Interviewer: The site on this target, a glutaredoxin from Lachnospiraceae, poses a mixed chemical problem: a greasy stretch of helix and strand, ringed by charged and polar side chains. A binder has to bury the grease and still satisfy the polar groups. Here is the target: MRVTLIGSHLCPDTVAAMNRLLAEGAEIEYKDILSCHRDLREYLNLRDNSPVFDEVRGTDRLGVPCFITEDGTVTLDIADVLGHR
And here is the starting template, an antibody Fv, heavy chain then light: VH: DVQLQESGPSLVKPSQTLSLTCSVTGDSIARTQWSWIRKFPGNRLEYMGFVMLGGIPIYNPSLKSRISITRDTSKNQYYLDLNSVTTEDTATYYCANGVLFYWGQGTLVTVSA VL: DIVLTQSPATLSVTPGNSVSLSCRASQSVSDALHWYQQKSHESPRLLIKYASQLASGIPSRFSGSGSGTDFTLSINSVETEDFGMYFCQQQDGVSTTFGGGTKLEIK

The two are predicted to dock like this:
């Protein structure tokens, strides 16, 4: 499977998600919000506009890791990427 | 099949830098994470660190002041530098993919005066 | 740091019998716990990933169970080729650590 992973190298949950996806044979396009402004801007666009981030906006939480599946679905739940069960 | 091969010196003097190369065939190192692990006499394994996707190194905190892991995707190689070695750094050094499906054969490095 | 404690340190077994090896984590690692076999003069071989998932090419006599802090590797009907060292390893994001190992030897 192919997936975009948006997160941060300082976020333990990002590293854990990357490890899980790699262990399942995923092809990952990784975007790190603390490494370059392009990745940060892409993340901010999602955080500002996606309904997935409704519970995140206005709080001190970042909502990372964030996943974008090959069909363009945005989710914060790795289970949606791995396919439930 | 993915294969990993460690190379470098087998003997290093105290206070010098231990430098090893991992050569990878059968997959691109840009597609996954790549690690260094060492096994001390007495069978204790220590995860030294890895390079995550995007080229960002993540190190074991106990080694952070002395360790550097880098990669060269054009050569499909990644590297370990461990500075200021002592005899307690004598170990068999392994390279592996970050989720540990594939390990190299290991190379014994002895640190001795 | 998350400490992984393996027990017993050494386990002697007659081929054909079944054994269980224990790995206990000092704090929860959820299911991010993996098991390796290392025979003399060989590199480690992955047996079980994420507590219970059998790795490709590993015989079905190997199985894993557990979650959180307590994990078990089971070998049903041990064969002579199974002797060697067994290590657990956690990979719950922040750090990666290995257990001290269990030596499985043929009685």
């Amino acid at each position: 499977m192919r997936v975009t992973l948006i997160g941060s190298h300082l976020c333990p949950d990002t590293v854990a998600a990357m490890n899980r996806l790699l262990a399942e044979g995923a092809e990952i396009e990784y975007k790190d919000i603390l490494s370059c402004h392009r990745d940060l801007r892409e993340y901010l666009n999602l955080r500002d506009n996606s309904p997935v981030f409704d519970e995140v906006r206005g709080t001190d939480r970042l909502g990372v890791p964030c996943f974008i599946t090959e069909d363009g679905t945005v989710t914060l739940d790795i289970a949606d990427v791995l396919g439930h069960r | 099949d993915v294969q990993l091969q460690e190379s470098g010196p087998s003997l290093v003097k105290p206070s010098q830098t231990l430098s090893l190369t991992c050569s990878v065939t059968g997959d691109s190192i840009a597609r996954t994470q790549w690690s260094w692990i060492r096994k001390f006499p007495g069978n204790r394994l220590e995860y030294m660190g890895f390079v995550m996707l995007g080229g960002i190194p993540i190190y074991n905190p106990s080694l952070k002041s002395r360790i550097s892991i880098t990669r060269d995707t054009s050569k499909n190689q990644y590297y370990l530098d461990l500075n200021s070695v002592t005899t307690e750094d004598t170990a068999t050094y392994y390279c592996a993919n970050g989720v540990l499906f594939y390990w190299g054969q290991g190379t014994l490095v002895t640190v001795s005066a | 740091d998350i400490v992984l404690t393996q027990s017993p340190a050494t386990l002697s077994v007659t081929p054909g019998n079944s054994v269980s090896l224990s790995c206990r984590a000092s704090q929860s690692v959820s299911d991010a716990l993996h098991w390796y076999q290392q025979k003399s003069h060989e590199s480690p071989r992955l047996l079980i990933k994420y507590a219970s998932q059998l790795a490709s090419g590993i015989p079905s006599r190997f199985s894993g169970s557990g979650s959180g802090t307590d994990f078990t590797l089971s070998i049903n009907s041990v064969e002579t080729e199974d002797f060697g060292m067994y290590f657990c390893q956690q990979q719950d994001g922040v750090s990666t650590t290995f257990g001290g190992g269990t030596k499985l030897e043929i009685k």

Designer: Residues are numbered sequentially along each chain. Structures and outcomes alike are computed: predicted interface scores, not measured affinities, decide which variant counts as better. In the modelled start, heavy-chain L53 and M52 sit on target M18 and Y30, and L53 also reaches I28. Heavy-chain Q33 hydrogen-bonds to N19, and V99 covers N19, L22 and A23. Light-chain D31 forms a salt bridge with R20, beside Y50.

Interviewer: Take heavy-chain F50Y/L53P/F101W. Does it weaken binding?

Designer: F50 grazes target V15, L53 packs against M18, I28 and Y30, and F101 rests on A23. Yes, the prediction is much weaker binding, and the template stays. The model finds no trustworthy bound arrangement, so there are no new contacts to read. One plausible factor is that proline is smaller and stiffer than leucine in a greasy spot.

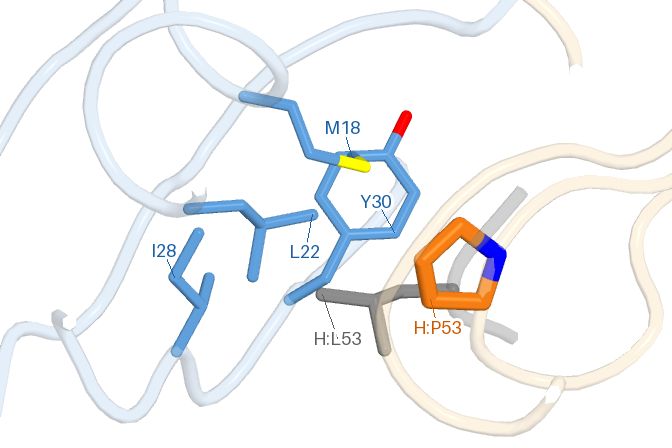
Heavy-chain L53P beside target M18, L22, I28 and Y30, with the old side chain gray, the new one orange and the target blue. The close-ups each come from a single predicted structure, whose polar contacts are dashed; the text goes by what most predictions agree on, which may be fewer bonds.

Interviewer: What does heavy-chain L53M/V99A with light-chain Y50N do to the binder's affinity for the target?

Designer: Besides L53 and V99, this changes Y50 in CDR-L2, which hydrogen-bonds to the backbone of R20 and packs on R20 and A23. Predicted affinity drops a lot; the template holds. M53 keeps all of leucine's contacts, while A99 and N50 make only faint ones. The loss probably lies with those two smaller side chains, though the variant can't separate them.

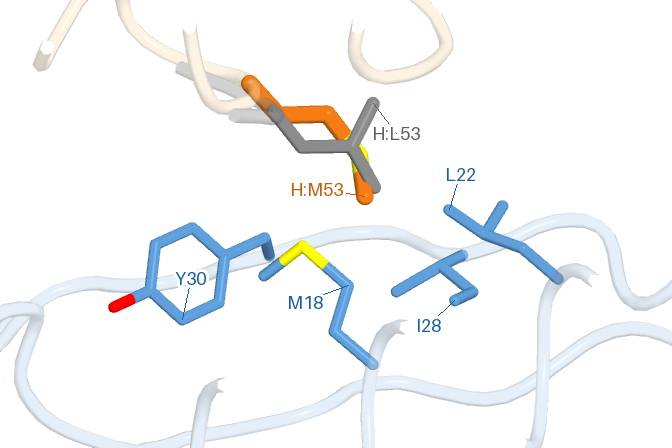
Heavy-chain L53M beside target M18, L22, I28 and Y30.

Interviewer: Suppose someone swapped in heavy-chain L53R/V99L with light-chain D31N. Would that be an upgrade for binding?

Designer: This touches the greasy L53 and V99 contacts and the D31 salt bridge to R20. No, it's a steep predicted downgrade, and the template is unchanged. No reliable pose emerges. A likely contributor is charge: arginine arrives among greasy residues, while asparagine gives up the negative charge facing R20.

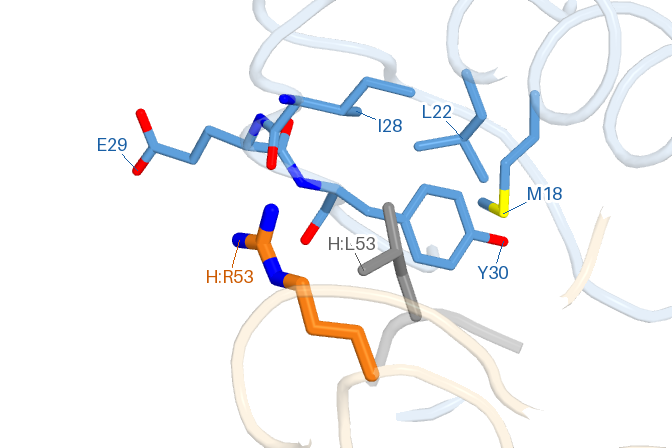
Heavy-chain L53R, laid onto the earlier design's pose, near target M18, L22, I28, E29 and Y30.

Interviewer: Should I expect heavy-chain T32L with light-chain Y50S/Q91G/G93F to leave binding intact, or change it?

Designer: T32 brushes L22, Q91 packs on N19, and G93 lies lightly along P12, V15 and A16. Y50 has its R20 and A23 contacts. Expect a change, much for the worse by prediction, so the template stays. The bound pose is again unreliable. Serine lacks tyrosine's ring, which may matter, but four edits moved together.

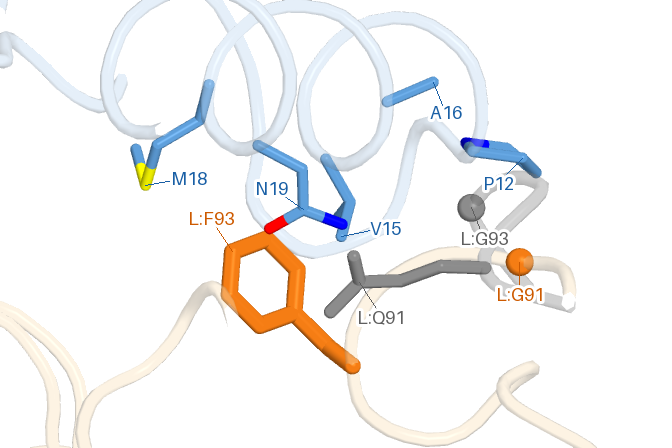
Light-chain G93F and Q91G, laid onto the earlier design's pose, near target P12, V15, A16, M18 and N19.

Interviewer: Good or bad for binding: heavy-chain M52P/I56L with light-chain Y50N/V94A?

Designer: M52 packs on H9, M18 and Y30; I56 on H9 and D32. V94, in CDR-L3, has no steady target contact. Bad, and by a wide predicted margin; the template is kept. Nothing dependable can be said about the new contacts. Proline can't supply methionine's long, flexible side chain, a possible part of the loss.

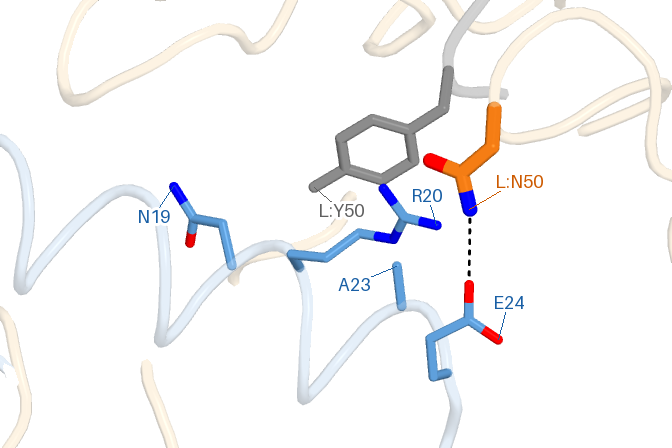
Light-chain Y50N beside target N19, R20, A23 and E24.

Interviewer: Does light-chain D31N/Y50R/G93D weaken binding?

Designer: D31 and Y50 both engage R20, and G93 only skims the helix. Yes, the model expects far weaker binding, so the template stands. It offers no credible pose. Charge is the natural suspect: the variant removes a negative partner for target R20 and adds a positive side chain nearby.

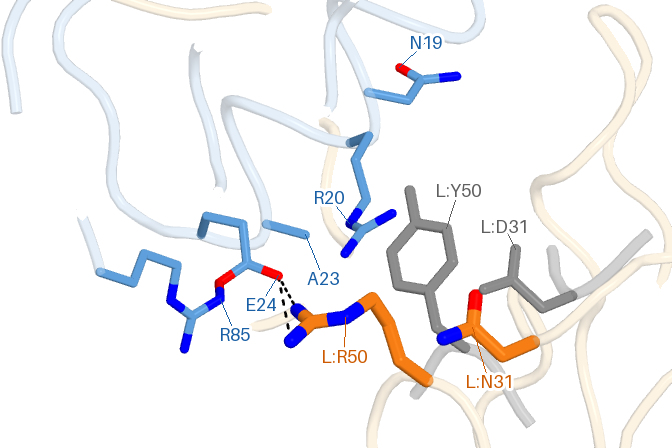
Light-chain Y50R and D31N beside target N19, R20, A23, E24 and R85.

Interviewer: What does heavy-chain T32N with light-chain V94D do to affinity?

Designer: T32 only brushes L22, and V94 touches nothing steadily. Predicted affinity rises, and this variant becomes the template. N32 behaves much like threonine, but D94 now packs on P12 and V15. That new contact may help, though it doesn't explain why an acid should suit greasy neighbors.

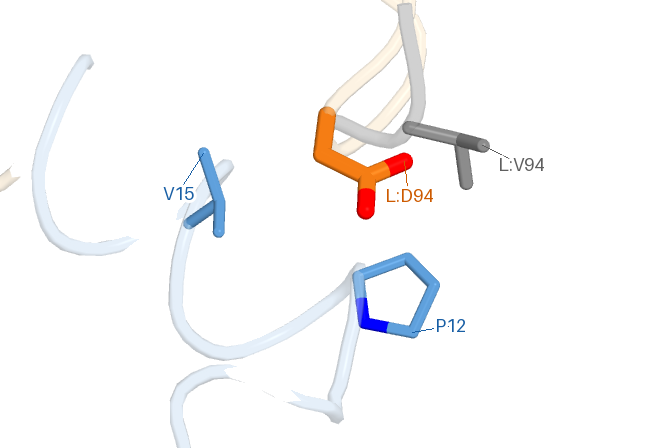
Light-chain V94D beside target P12 and V15.

Interviewer: Suppose someone swapped in heavy-chain Q33N/V99P with light-chain S30G/T96S. An upgrade?

Designer: Q33 packs on M18 and L22 and hydrogen-bonds to N19. V99 now packs on N19 and A23, while S30 and T96 have no steady contact. Yes, a predicted upgrade, and it becomes the template. N33 preserves every Q33 contact, and P99 trades N19 for L22. Those small shifts don't really account for the gain.

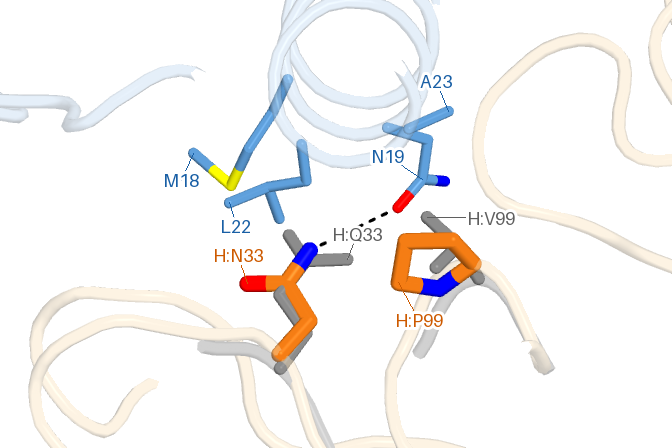
Heavy-chain Q33N and V99P beside target M18, N19, L22 and A23.

Interviewer: Should I expect heavy-chain N33W/L53V/G98L with light-chain Q91N to leave binding intact, or change it?

Designer: N33 and L53 hold the contacts already described; G98 and Q91 only skim N19. Change it, for the worse, the model says, so the template remains. W33 loses the hydrogen bond to N19, and V53 loses all steady contact. L98 and N91 gain packing, which doesn't compensate. Valine may simply be too short at 53.

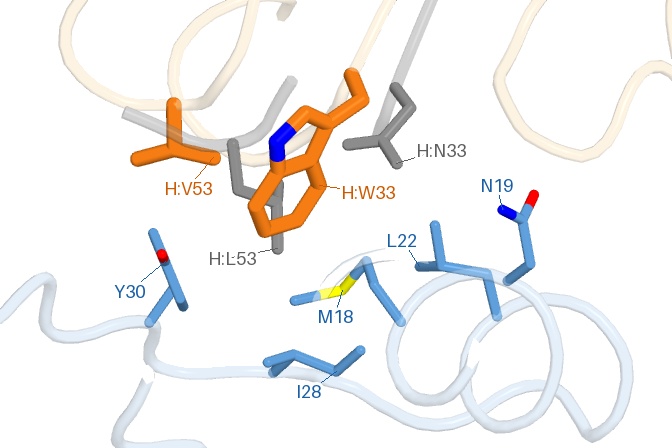
Heavy-chain N33W and L53V beside target M18, N19, L22, I28 and Y30.

Interviewer: Good or bad for binding: light-chain Y50L/G93A?

Designer: Y50 combines a hydrogen bond to the R20 backbone with packing on R20 and A23; G93 has only light contacts. Bad, by prediction, and the template is retained. L50 still packs there and adds E24, but leucine's side chain can't hydrogen-bond, a likely cost. D94 also loses P12.

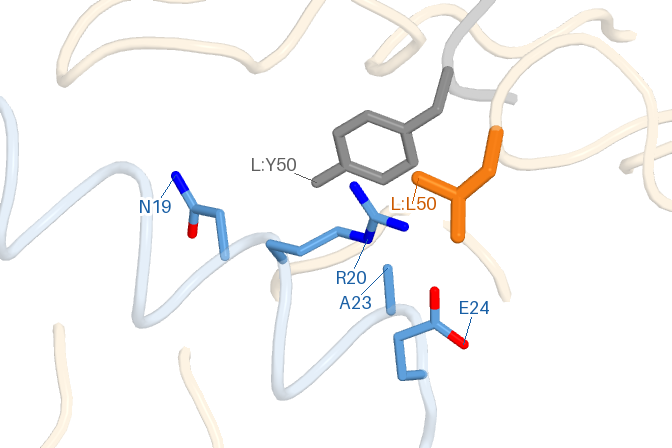
Light-chain Y50L beside target N19, R20, A23 and E24.

Interviewer: Does heavy-chain R31N/L53P/G98R/P99K weaken binding?

Designer: R31 brushes L22, G98 skims N19, P99 packs on L22 and A23, and L53 fills its usual greasy spot. Yes, severely, according to the prediction; the template carries on. The modelled pose can't be trusted. Putting a charged lysine where P99 met L22 and A23 may be unfavorable, but the edits aren't isolated.

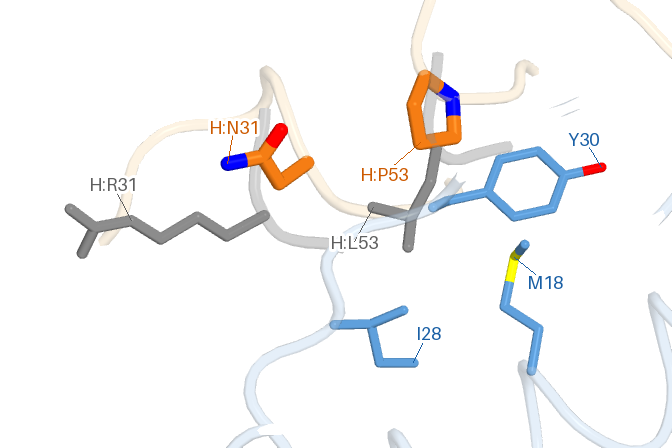
Heavy-chain L53P and R31N, laid onto the earlier design's pose, near target M18, I28 and Y30.

Interviewer: What does heavy-chain L53G with light-chain G93K/D94P do to affinity?

Designer: L53 and D94 pack as before, and G93 lies lightly against the helix. Predicted affinity falls sharply, and the template doesn't change. P94 keeps P12 and V15, but G53 and K93 have no steady contact, and N33 loses M18 and N19. Glycine has no side chain to fill leucine's place, which probably contributes.

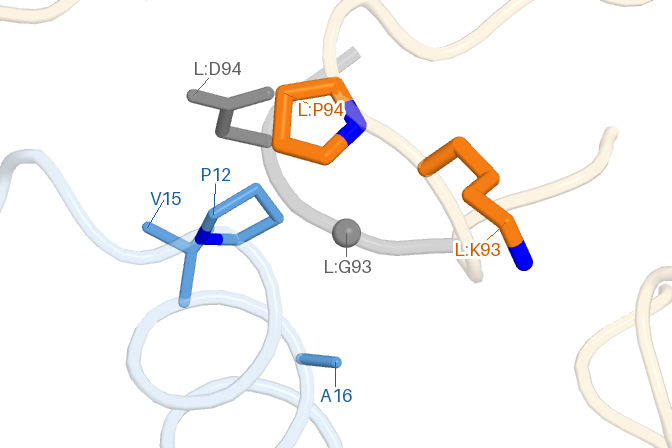
Light-chain D94P and G93K beside target P12, V15 and A16.

Interviewer: Suppose someone swapped in light-chain G93S/D94Y. Would that be an upgrade?

Designer: D94 packs on P12 and V15, with G93 close by. No, a predicted downgrade; the template stays. Yet Y94 gains hydrogen bonds to the backbone of H9 and C11 and packs on L10, P12 and V15, while S93 packs on P12. The contacts look richer, so they don't explain the loss.

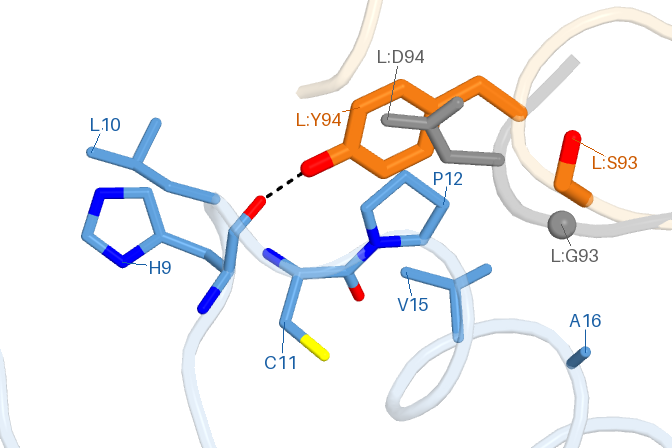
Light-chain D94Y and G93S beside target H9, L10, C11, P12, V15 and A16.

Interviewer: Should I expect heavy-chain L100K/F101G with light-chain D92N to leave binding intact, or change it?

Designer: F101 packs on A23; L100 and D92 have no steady contact. Change it, for the better, the model predicts, and this becomes the template. K100 hydrogen-bonds to the backbone of L22, and light-chain Q53 gains a hydrogen bond to E24. Packing by F101, P99 and N32 is lost, so the new polar contacts may outweigh it.

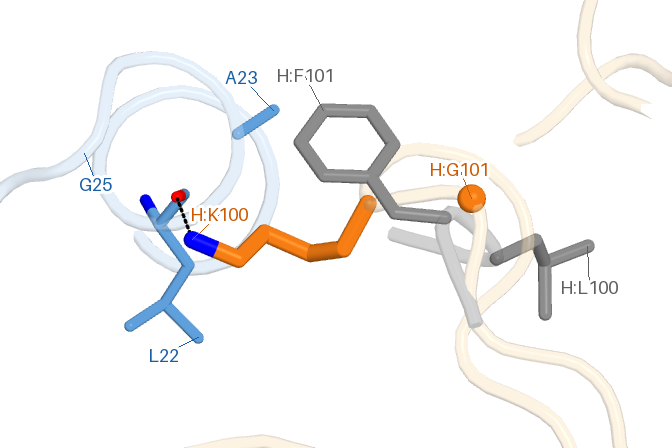
Heavy-chain L100K and F101G beside target L22, A23 and G25, with the old binder laid onto the new pose.

Interviewer: Good or bad for binding: heavy-chain N33H/L53D with light-chain D31N?

Designer: At stake are N33's hydrogen bond to N19, L53's greasy packing and D31's salt bridge. Bad, with a large predicted loss; the template is untouched. No pose is firm enough to interpret. An acid at 53 would put charge among M18, I28 and Y30, a reasonable but unisolated explanation.

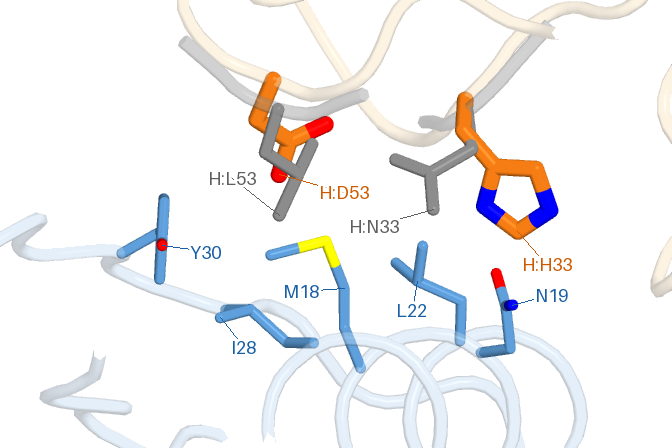
Heavy-chain L53D and N33H, laid onto the earlier design's pose, near target M18, N19, L22, I28 and Y30.

Interviewer: Does heavy-chain N33M/L53S with light-chain Y50I weaken binding?

Designer: Y50 now hydrogen-bonds to the backbone of both N19 and R20, alongside the N33 and L53 contacts. Yes, greatly, by prediction, and the template stays put. M33 and I50 still pack, but S53 reaches only Y30, and K100 loses its hydrogen bond. The swaps seem to put grease where polarity helps and polarity where grease helps.

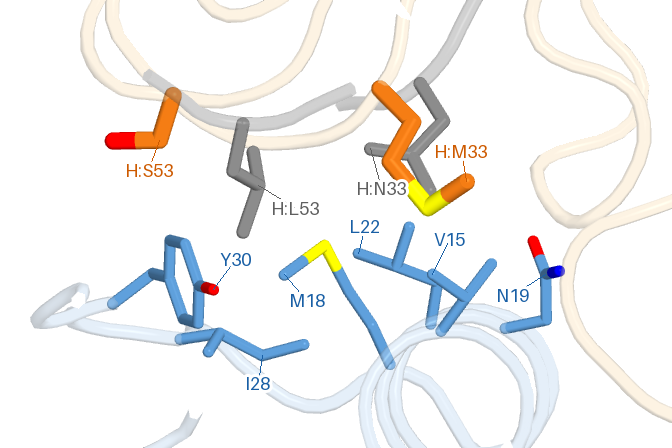
Heavy-chain N33M and L53S beside target V15, M18, N19, L22, I28 and Y30.

Interviewer: So which design stands at the end, and what does this target want?

Designer: The best is the variant that brought in heavy-chain K100, predicted to be far better than the start: VH: DVQLQESGPSLVKPSQTLSLTCSVTGDSIARNNWSWIRKFPGNRLEYMGFVMLGGIPIYNPSLKSRISITRDTSKNQYYLDLNSVTTEDTATYYCANGPKGYWGQGTLVTVSA VL: DIVLTQSPATLSVTPGNSVSLSCRASQSVGDALHWYQQKSHESPRLLIKYASQLASGIPSRFSGSGSGTDFTLSINSVETEDFGMYFCQQQNGDSSTFGGGTKLEIK

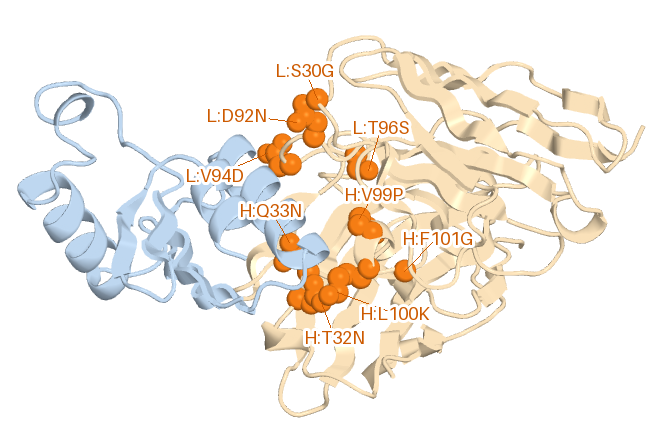
The whole final complex, with the target pale blue, the binder pale orange and the side chains that differ from the start shown as orange spheres.

Interviewer: And the lessons for someone designing against it?

Designer: The predictions favor a greasy CDR-H2. Keep leucine at heavy-chain 53, over M18, I28 and Y30: every variant that replaces it scores worse, though always alongside other edits. Methionine keeps the contacts; proline, glycine, short or charged side chains look like poor bets. M52 supports the same patch.

Around that core, they favor polarity. A small amide at heavy-chain 33 suits N19, while tryptophan, histidine and methionine appear only in losing variants. Light-chain Y50 offers both a ring and a hydrogen bond, and no replacement does better. Keep D31's negative charge opposite R20; each variant with D31N fares far worse, again in company.

At light-chain 94, aspartate arrives with a gain, while proline and tyrosine come with losses despite good contacts. Leave G93 alone, since no variant changing it improves. In CDR-H3, P99 and K100 belong to improved variants, but their separate contributions are unknown. Above all, don't just count contacts: here, more of them doesn't reliably mean better predicted binding.